Q: The target is a DUF6894 domain-containing protein from Hyphomicrobiales.

Target sequence: MPRYFLHIRDRDGFTEDAEGAEFEGLAQAVAAAIVGARDILAEQIEEGRPLDGDRIEICDEGGALVETVRFADIVEIKPSFRRY

Starting nanobody, numbered sequentially along the chain: QVQLVESGGGSVQAGGSLRLSCAASGKISSIYFIGWFRQAPGKEREGVAALRRVFGITYYADSVKGRFTVSLDNAKNTVYLQMNSLKPEDTALYYCAAIGRGKSDWLKEENVDYWGQGTQVTVSA

Predicted structure:
Amino acid sequence: MPRYFLHIRDRDGFTEDAEGAEFEGLAQAVAAAIVGARDILAEQIEEGRPLDGDRIEICDEGGALVETVRFADIVEIKPSFRRY
Amino acid sequence: QVQLVESGGGSVQAGGSLRLSCAASGKISSIYFIGWFRQAPGKEREGVAALRRVFGITYYADSVKGRFTVSLDNAKNTVYLQMNSLKPEDTALYYCAAIGRGKSDWLKEENVDYWGQGTQVTVSA
Repeated sequence: MPRYFLHIRDRDGFTEDAEGAEFEGLAQAVAAAIVGARDILAEQIEEGRPLDGDRIEICDEGGALVETVRFADIVEIKPSFRRY
Repeated sequence: QVQLVESGGGSVQAGGSLRLSCAASGKISSIYFIGWFRQAPGKEREGVAALRRVFGITYYADSVKGRFTVSLDNAKNTVYLQMNSLKPEDTALYYCAAIGRGKSDWLKEENVDYWGQGTQVTVSA
């Protein structure tokens, strides 16, 4: 199974995934990244932290960036109040 | 502020199994890695297994791959270490450890932000 590396880039800096994990393919690595990003977002909302370009960078074994999961792009947010 | 409390240590014969537990409390959102280190008498403390909390991805030292399994129960904020096919060489004081975000290497004990007090595992020949 191919190995991918899920790095986090956020306000705390860059958190490298030194060992990576095996996935059936890139789609499964992306799915895992989305789940992780949602969990991080939920924690940031609880703490009142703004989104600031946070993302998960997915690299292959050669170190190539093969996908980026941006936090702002992964969650549909539907406000519970109206705006003028 | 994170508190870690281990349990489950004990004595077993070689080939046996034990399951360690580590209950985490406090600001769980600050934890990026959670896992286990161990220290045998006269040796340096070494990383055993860890889990990247939000991704559920697991990591193992080569000496325990295929024998040990780390897992997390998010509802209980409890990490487990299932230890199978135990060897006398696994005898050590086992520590639960948590590493905050912004740190990239779970194997370096200097990156650990919070330690448990340790639980003894003894494997007799």

A: All structures and binding effects here are computed estimates that experiments would have to confirm.

Q: The binder's Tyr32, in CDR1, rests against the target's Ile8 and Thr15. What does Tyr32Phe do?

A: The design ranks worse and has no reliable predicted placement. Only a hydroxyl is removed, and the known contacts do not explain why that matters.

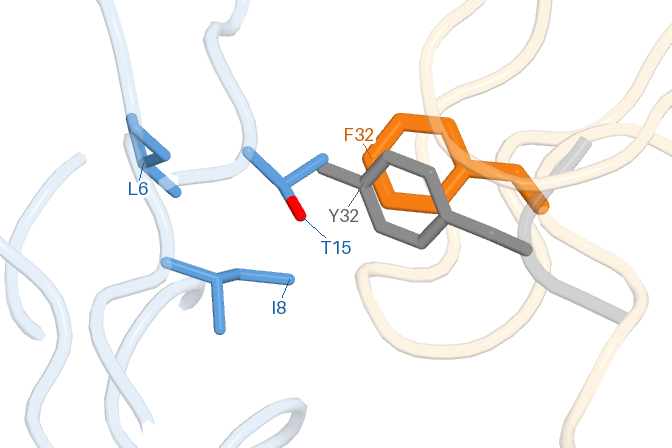
Tyr32Phe near target Leu6, Ile8 and Thr15, with the old side chain gray, the new one orange and the target's residues blue. Dashes in these pictures mark polar contacts in a single prediction; a bond that most other predictions lack is treated as absent in the text.

Q: And Tyr32Trp, a larger ring beside the same Ile8 and Thr15?

A: It ranks worse, with an uncertain binding position. The bulk may fit poorly, but there are no dependable contacts to check.

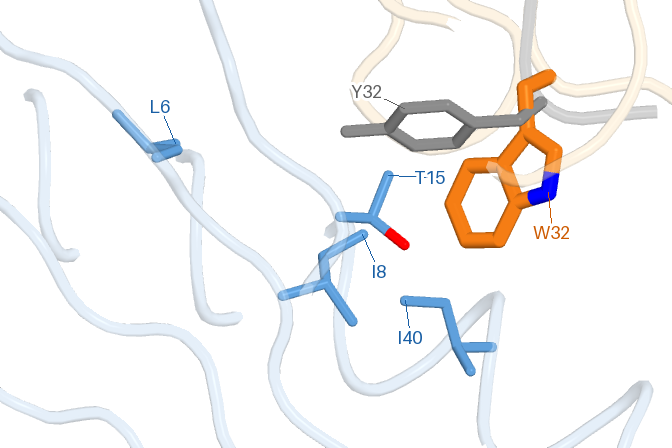
Tyr32Trp with target Leu6, Ile8, Thr15 and Ile40.

Q: In CDR3, Arg101 lies against the target's Asp12 and Ile40. How does Arg101Ser fare?

A: Worse than the parent sequence, and the complex cannot be modelled with confidence. Serine gives up both reach and positive charge, which probably matter near an acidic loop.

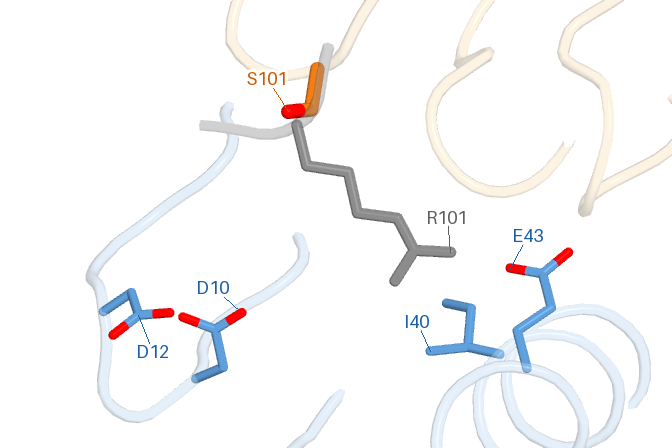
Arg101Ser with target Asp10, Asp12, Ile40 and Glu43.

Q: Ser29 touches the target's Glu43 and hydrogen-bonds to Glu47, while Arg53 in CDR2 forms a salt bridge with Glu43. What about Ser29Asp with Arg53Gly?

A: The pair ranks worse and leaves the placement unresolved. Adding a negative charge and removing a positive one could both be unfavorable beside these helical glutamates, but their effects cannot be separated.

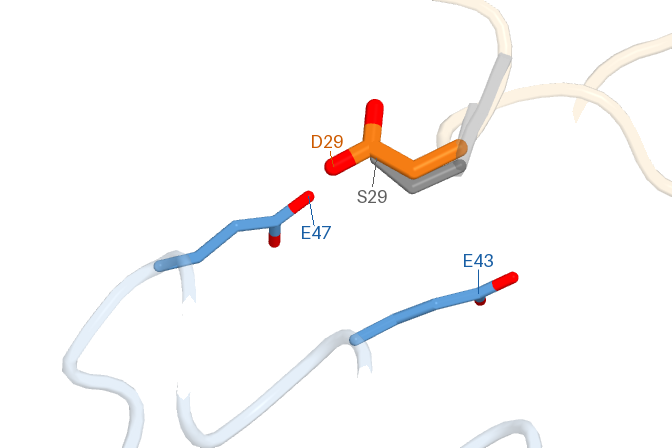
Ser29Asp, laid onto the earlier design's pose, with target Glu43 and Glu47.

Q: Val54 in CDR2 sits against the target's Asp39 and Ile40, and Gly100 in CDR3 has no lasting contact. What comes of Val54Asn with Gly100Leu?

A: This design ranks far better and becomes the parent sequence. Asn54 keeps valine's contacts and adds hydrogen bonds to Asp39 and Glu43, while Leu100 makes no consistent contact. An amide donating to the helix's carboxylates is the likelier explanation, although this design alone cannot apportion the gain.

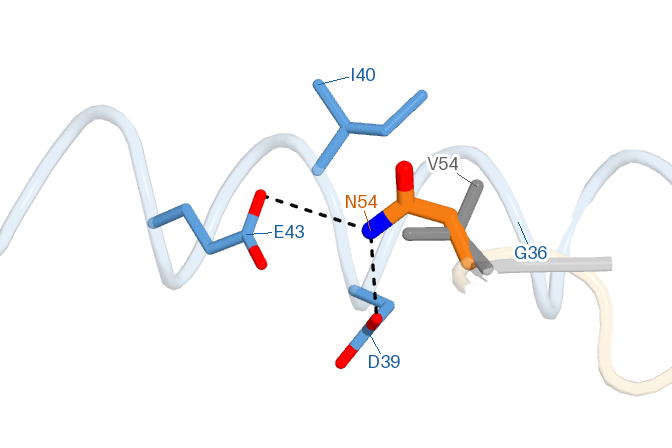
Val54Asn with target Gly36, Asp39, Ile40 and Glu43.

Q: Trp106 in CDR3 hydrogen-bonds to the target's Glu19. What happens with Trp106Arg?

A: The ranking is better, so the change is kept. Arg106 leans on Ala18. Elsewhere, the binder's Phe33 meets Glu19, Tyr59 bonds to the Gly20 backbone and Arg101 reaches Ile8, though Ser29 loses its bond to Glu47 in this model. Positive charge plausibly suits this acidic loop, even without a salt bridge.

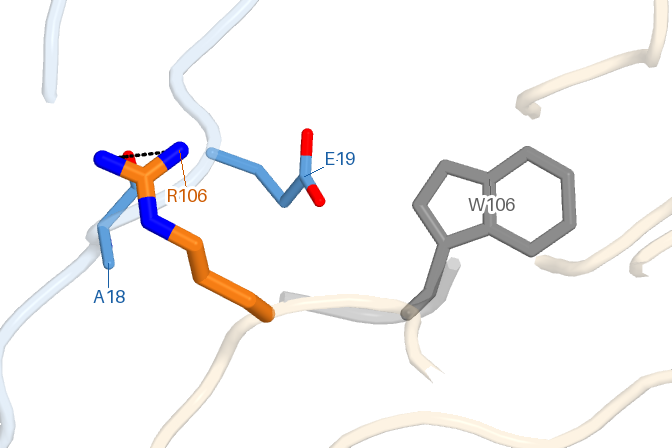
Trp106Arg, with the old binder laid onto the new pose, beside target Ala18 and Glu19.

Q: Its neighbor Asp105 only grazes the target's loop from Thr15 to Glu19. How does Asp105Thr compare?

A: It ranks better and joins the parent sequence. Thr105 hydrogen-bonds to the backbone of Glu16 and Ala18, and the binder's Tyr59 settles against Glu19. A neutral hydroxyl can both donate and accept hydrogen bonds, and it probably avoids the repulsion aspartate meets here.

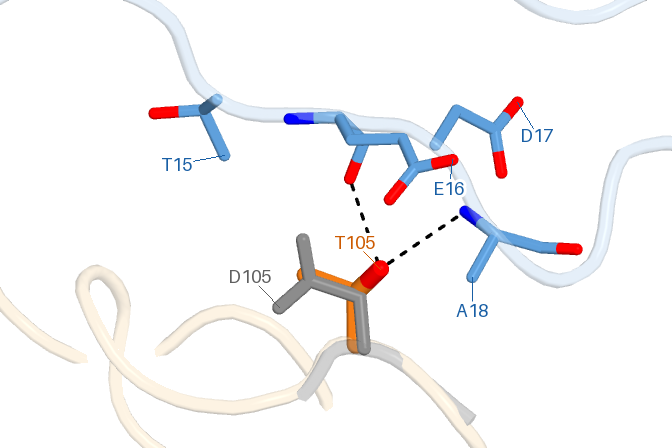
Asp105Thr with target Thr15, Glu16, Asp17 and Ala18.

Q: Thr105 holds those backbone bonds, and Leu107 lies against the target's Glu19 and bonds to it through its own backbone. What about Thr105Leu with Leu107Phe?

A: Together they rank worse. Leu105 merely brushes the loop, and Phe107 keeps the backbone bond but loses the packing. The binder's Ser104 gains a bond to Glu16, which apparently does not compensate. Either change could be responsible.

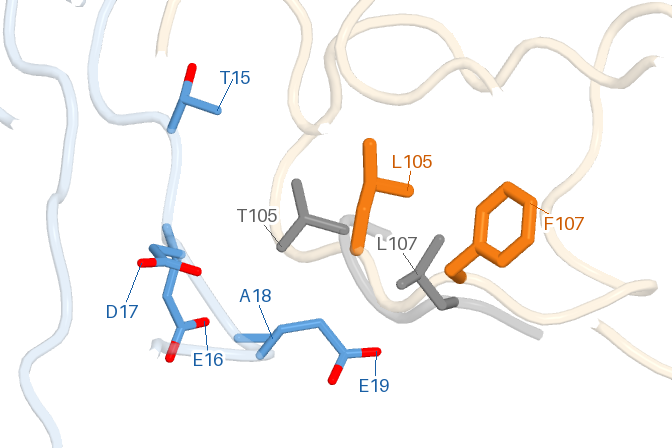
Thr105Leu and Leu107Phe with the target loop from Thr15 to Glu19.

Q: In the current parent sequence, Ser29 bonds to the target's Glu47 and Tyr32 touches Thr15. What do Ser29Asn and Tyr32Glu do?

A: They rank about the same, and neither is adopted. Asn29 keeps the Glu47 bond and touches Glu43, while Glu32 still meets Thr15. The binder's Arg101 loses a salt bridge to Asp10 but gains contact with Thr15 and Ile40. Position 32 evidently needs no ring here, though Phe and Trp fared worse in the starting design.

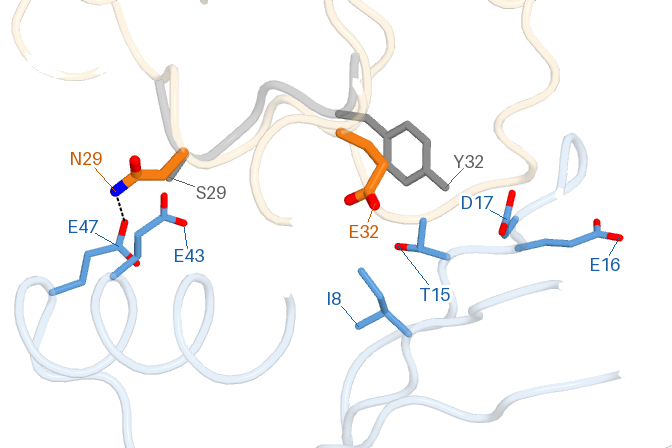
Tyr32Glu and Ser29Asn with target Ile8, Thr15, Glu43 and Glu47.

Q: Phe55 in CDR2 nestles among the target's Leu6, Ile8, Ala33, Gly36, Ile40 and Ile56. What is the result of Phe55Ser?

A: A far worse ranking. Ser55 only skims the helix, and the binder also loses the bonds from Arg52 to the Leu6 backbone and from Asn54 to Asp39. The ring seems to fill a hydrophobic pocket between helix and strands, steadying its neighbors as it does so.

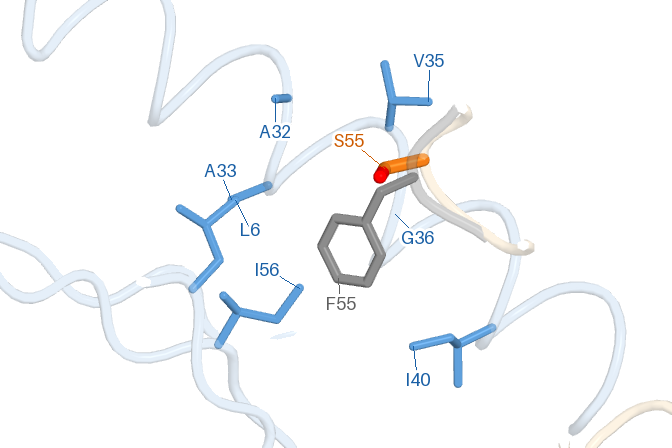
Phe55Ser with target Leu6, Ala33, Gly36, Ile40 and Ile56.

Q: Arg52 bonds to the target's Leu6 backbone and forms a salt bridge with Asp17, and Asn54 bonds to Asp39 and Glu43. What about Arg52Ser with Asn54Gln?

A: That combination ranks worse. Ser52 has no persistent contact. Gln54 touches Ile40 and makes a backbone bond with Gly36, but misses both carboxylates. Serine is probably too short and glutamine may be too long, though neither is tested alone.

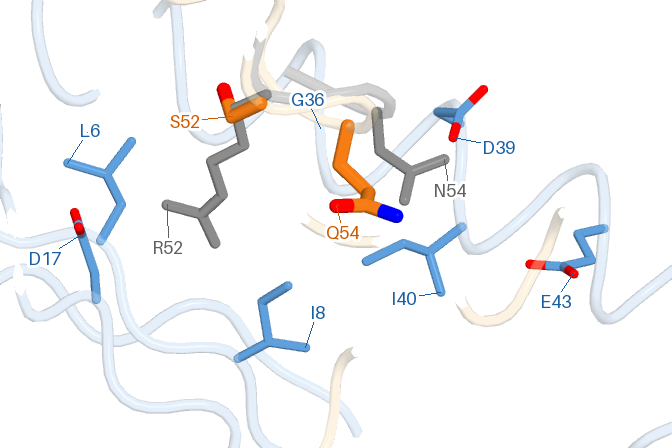
Asn54Gln and Arg52Ser with target Leu6, Asp17, Gly36, Asp39 and Glu43.

Q: With Phe55 in its pocket and Arg106 against the target's Ala18, how do Phe55Tyr and Arg106Lys fare?

A: The design ranks worse. Tyr55 retains Leu6, Gly36 and Ile56 but loses Ile8, Ala33 and Ile40, and the binder's Arg52 shifts its bond from Leu6 to Gly20. Lys106 touches Ala18 and Glu19. A hydroxyl may sit badly in the nonpolar pocket, but the lysine could also contribute.

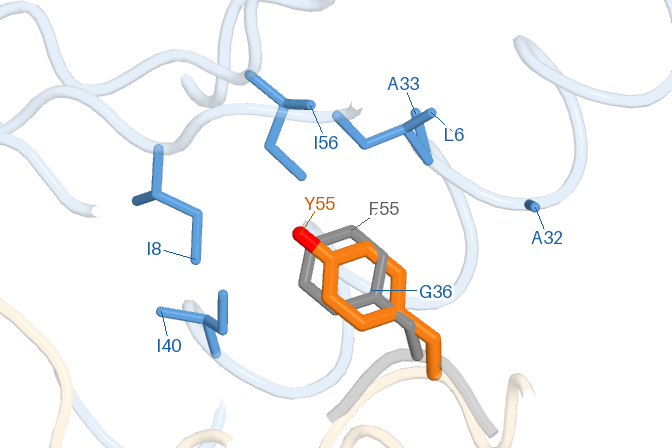
Phe55Tyr with target Leu6, Ile8, Ala33, Gly36, Ile40 and Ile56.

Q: Asn54Val restores the original residue where asparagine bonds to the target's Asp39 and Glu43. What follows?

A: It ranks far worse. Valine still touches Asp39 and Ile40 but cannot make those hydrogen bonds, and the binder's Arg52 loses Leu6 while Phe55 loses Ile40. Since Leu100 stays, this isolates Asn54 as a major contributor to predicted binding.

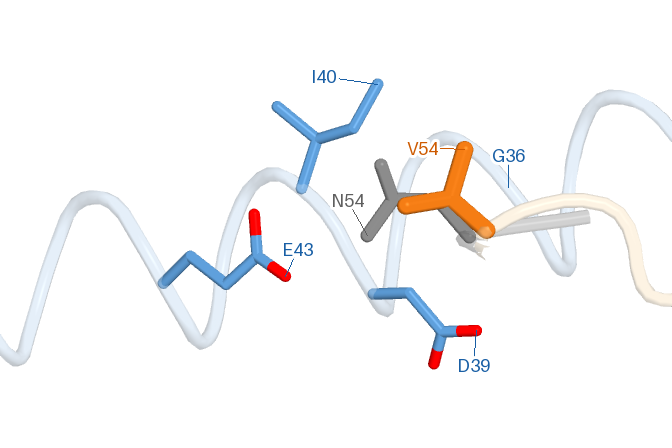
Asn54Val with target Gly36, Asp39, Ile40 and Glu43.

Q: Arg53 pairs with the target's Glu43. What does Arg53Tyr do?

A: The ranking is worse. Tyr53 hardly reaches Glu43, so the lost salt bridge is the likely cost.

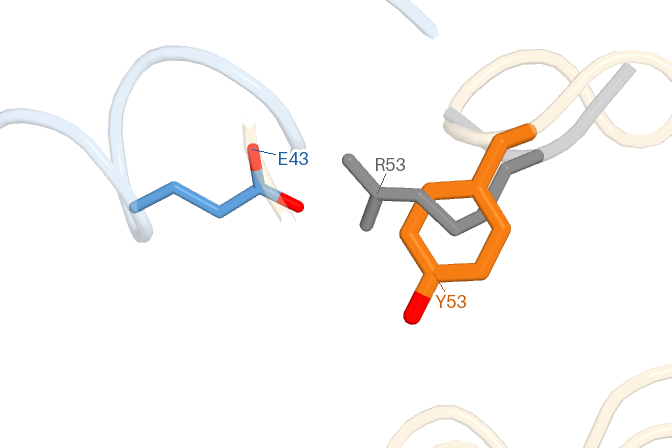
Arg53Tyr with target Glu43.

Q: And Arg52Lys, where arginine engages the target's Asp17 and the Leu6 backbone?

A: It ranks level with the parent sequence, which stays. Lys52 keeps the Asp17 salt bridge without the Leu6 bond, suggesting that the charge pair is the more important interaction.

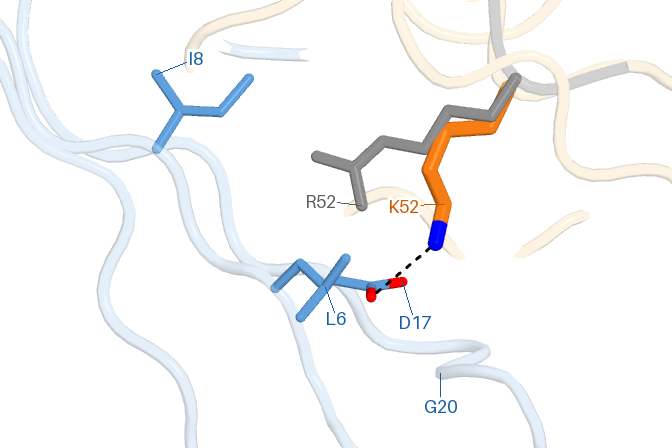
Arg52Lys with target Leu6, Ile8, Asp17 and Gly20.

Q: Phe33 in CDR1 lies against the target's Glu19. How does Phe33Leu rank?

A: Far worse. Leu33 has no stable target contact, and the binder also loses Tyr59's bond to Gly20 and Leu107's packing against Glu19. The ring may support a whole cluster around this loop, which would explain so large an effect from a modest contact.

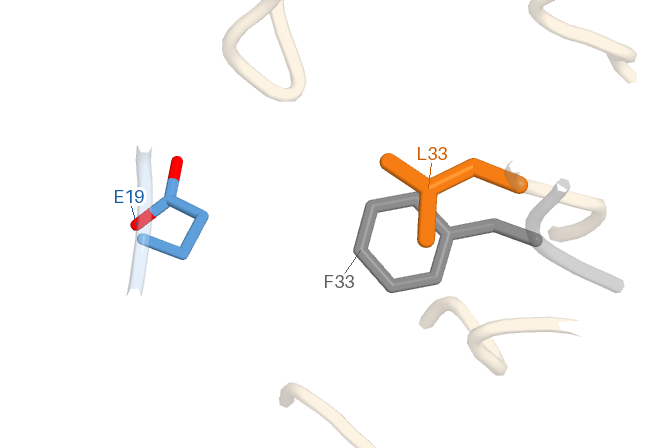
Phe33Leu with target Glu19.

Q: What about Ser29Asn alone, replacing the serine that bonds to the target's Glu47?

A: The ranking is essentially unchanged, so serine stays. Asn29 preserves the bond and adds contact with Glu43. Either small, neutral donor appears adequate.

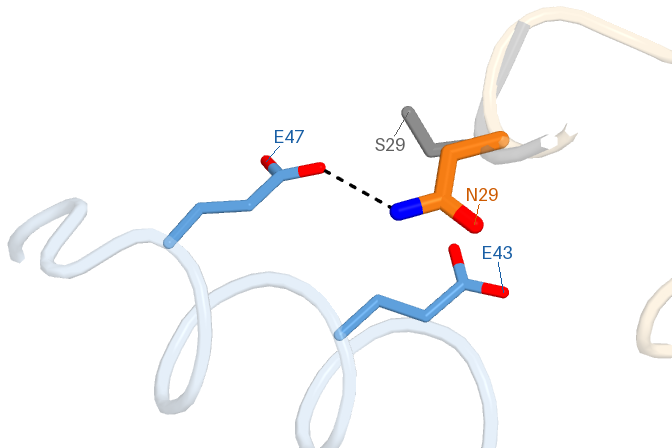
Ser29Asn with target Glu43 and Glu47.

Q: How does Arg53Lys do at the salt bridge to the target's Glu43?

A: It ranks about the same and is not carried forward. Lysine maintains the bridge. Set beside the tyrosine result, this points to positive charge as what the position needs.

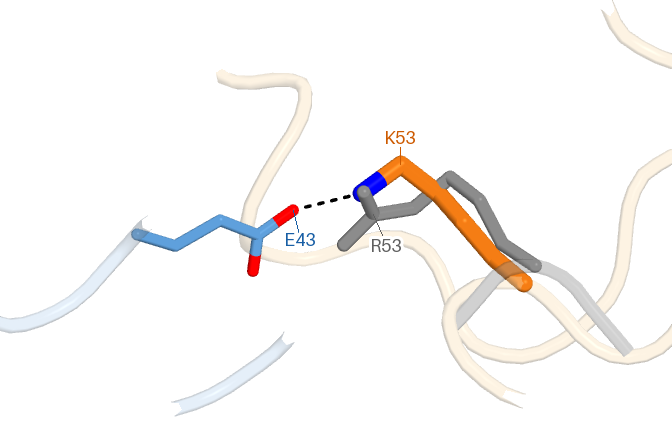
Arg53Lys with target Glu43.

Q: Phe55 fills the hydrophobic pocket, and Thr105 bonds to the backbone of the target's Glu16 and Ala18. What happens with Phe55Asp and Thr105Ile?

A: The design ranks far worse, and no trustworthy arrangement emerges. Burying a carboxylate is probably costly, and isoleucine lacks threonine's hydroxyl, but their shares of the loss are unknown.

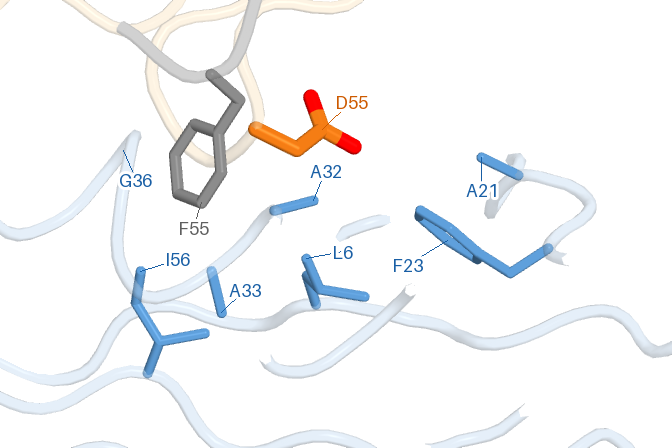
Phe55Asp with target Leu6, Ala33, Gly36 and Ile56.

Q: Which design ranks best overall?

A: The one carrying Val54Asn, Gly100Leu, Asp105Thr and Trp106Arg. It ranks far better than the start, and its interface is predicted with confidence.

Final sequence: QVQLVESGGGSVQAGGSLRLSCAASGKISSIYFIGWFRQAPGKEREGVAALRRNFGITYYADSVKGRFTVSLDNAKNTVYLQMNSLKPEDTALYYCAAILRGKSTRLKEENVDYWGQGTQVTVSA

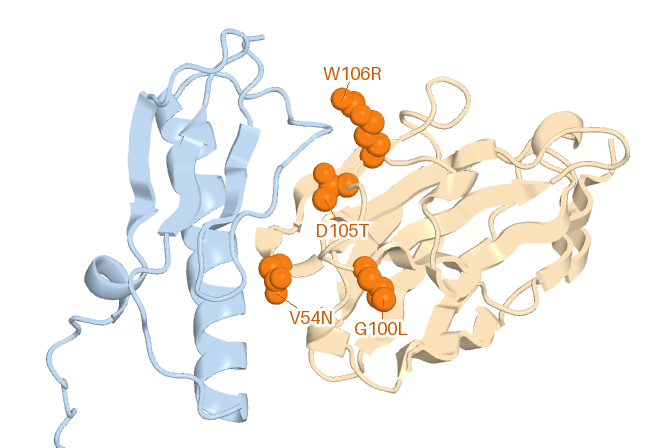
The whole final complex, with the target pale blue, the binder pale orange and side chains that differ from the start as orange spheres.

Q: What does this target want from a binder?

A: The predictions favor a nonpolar ring in the target's pocket, surrounded by hydrogen-bond donors and positive charges. On the binder, Phe55 fills the pocket and Asn54 bonds to the target's Asp39 and Glu43. Arginine or lysine serves at positions 52 and 53, facing Asp17 and Glu43. The target's loop from Glu16 to Gly20 is best met by the ring of Phe33, the hydroxyl of Thr105 and Arg106, with support from Tyr59 and Leu107. Arg101 is worth keeping, position 29 accepts serine or asparagine, and Leu100's own value is untested.

The predictions argue against small or polar residues at 55, valine at 54, leucine at 33 and losing the positive charge at 53 or 101. Aspartate at 105 is disfavored, as are phenylalanine and tryptophan at 32 in the starting design. Purely hydrophobic side chains at 105 and serine at 52 also look unfavorable, though they appear only alongside other changes.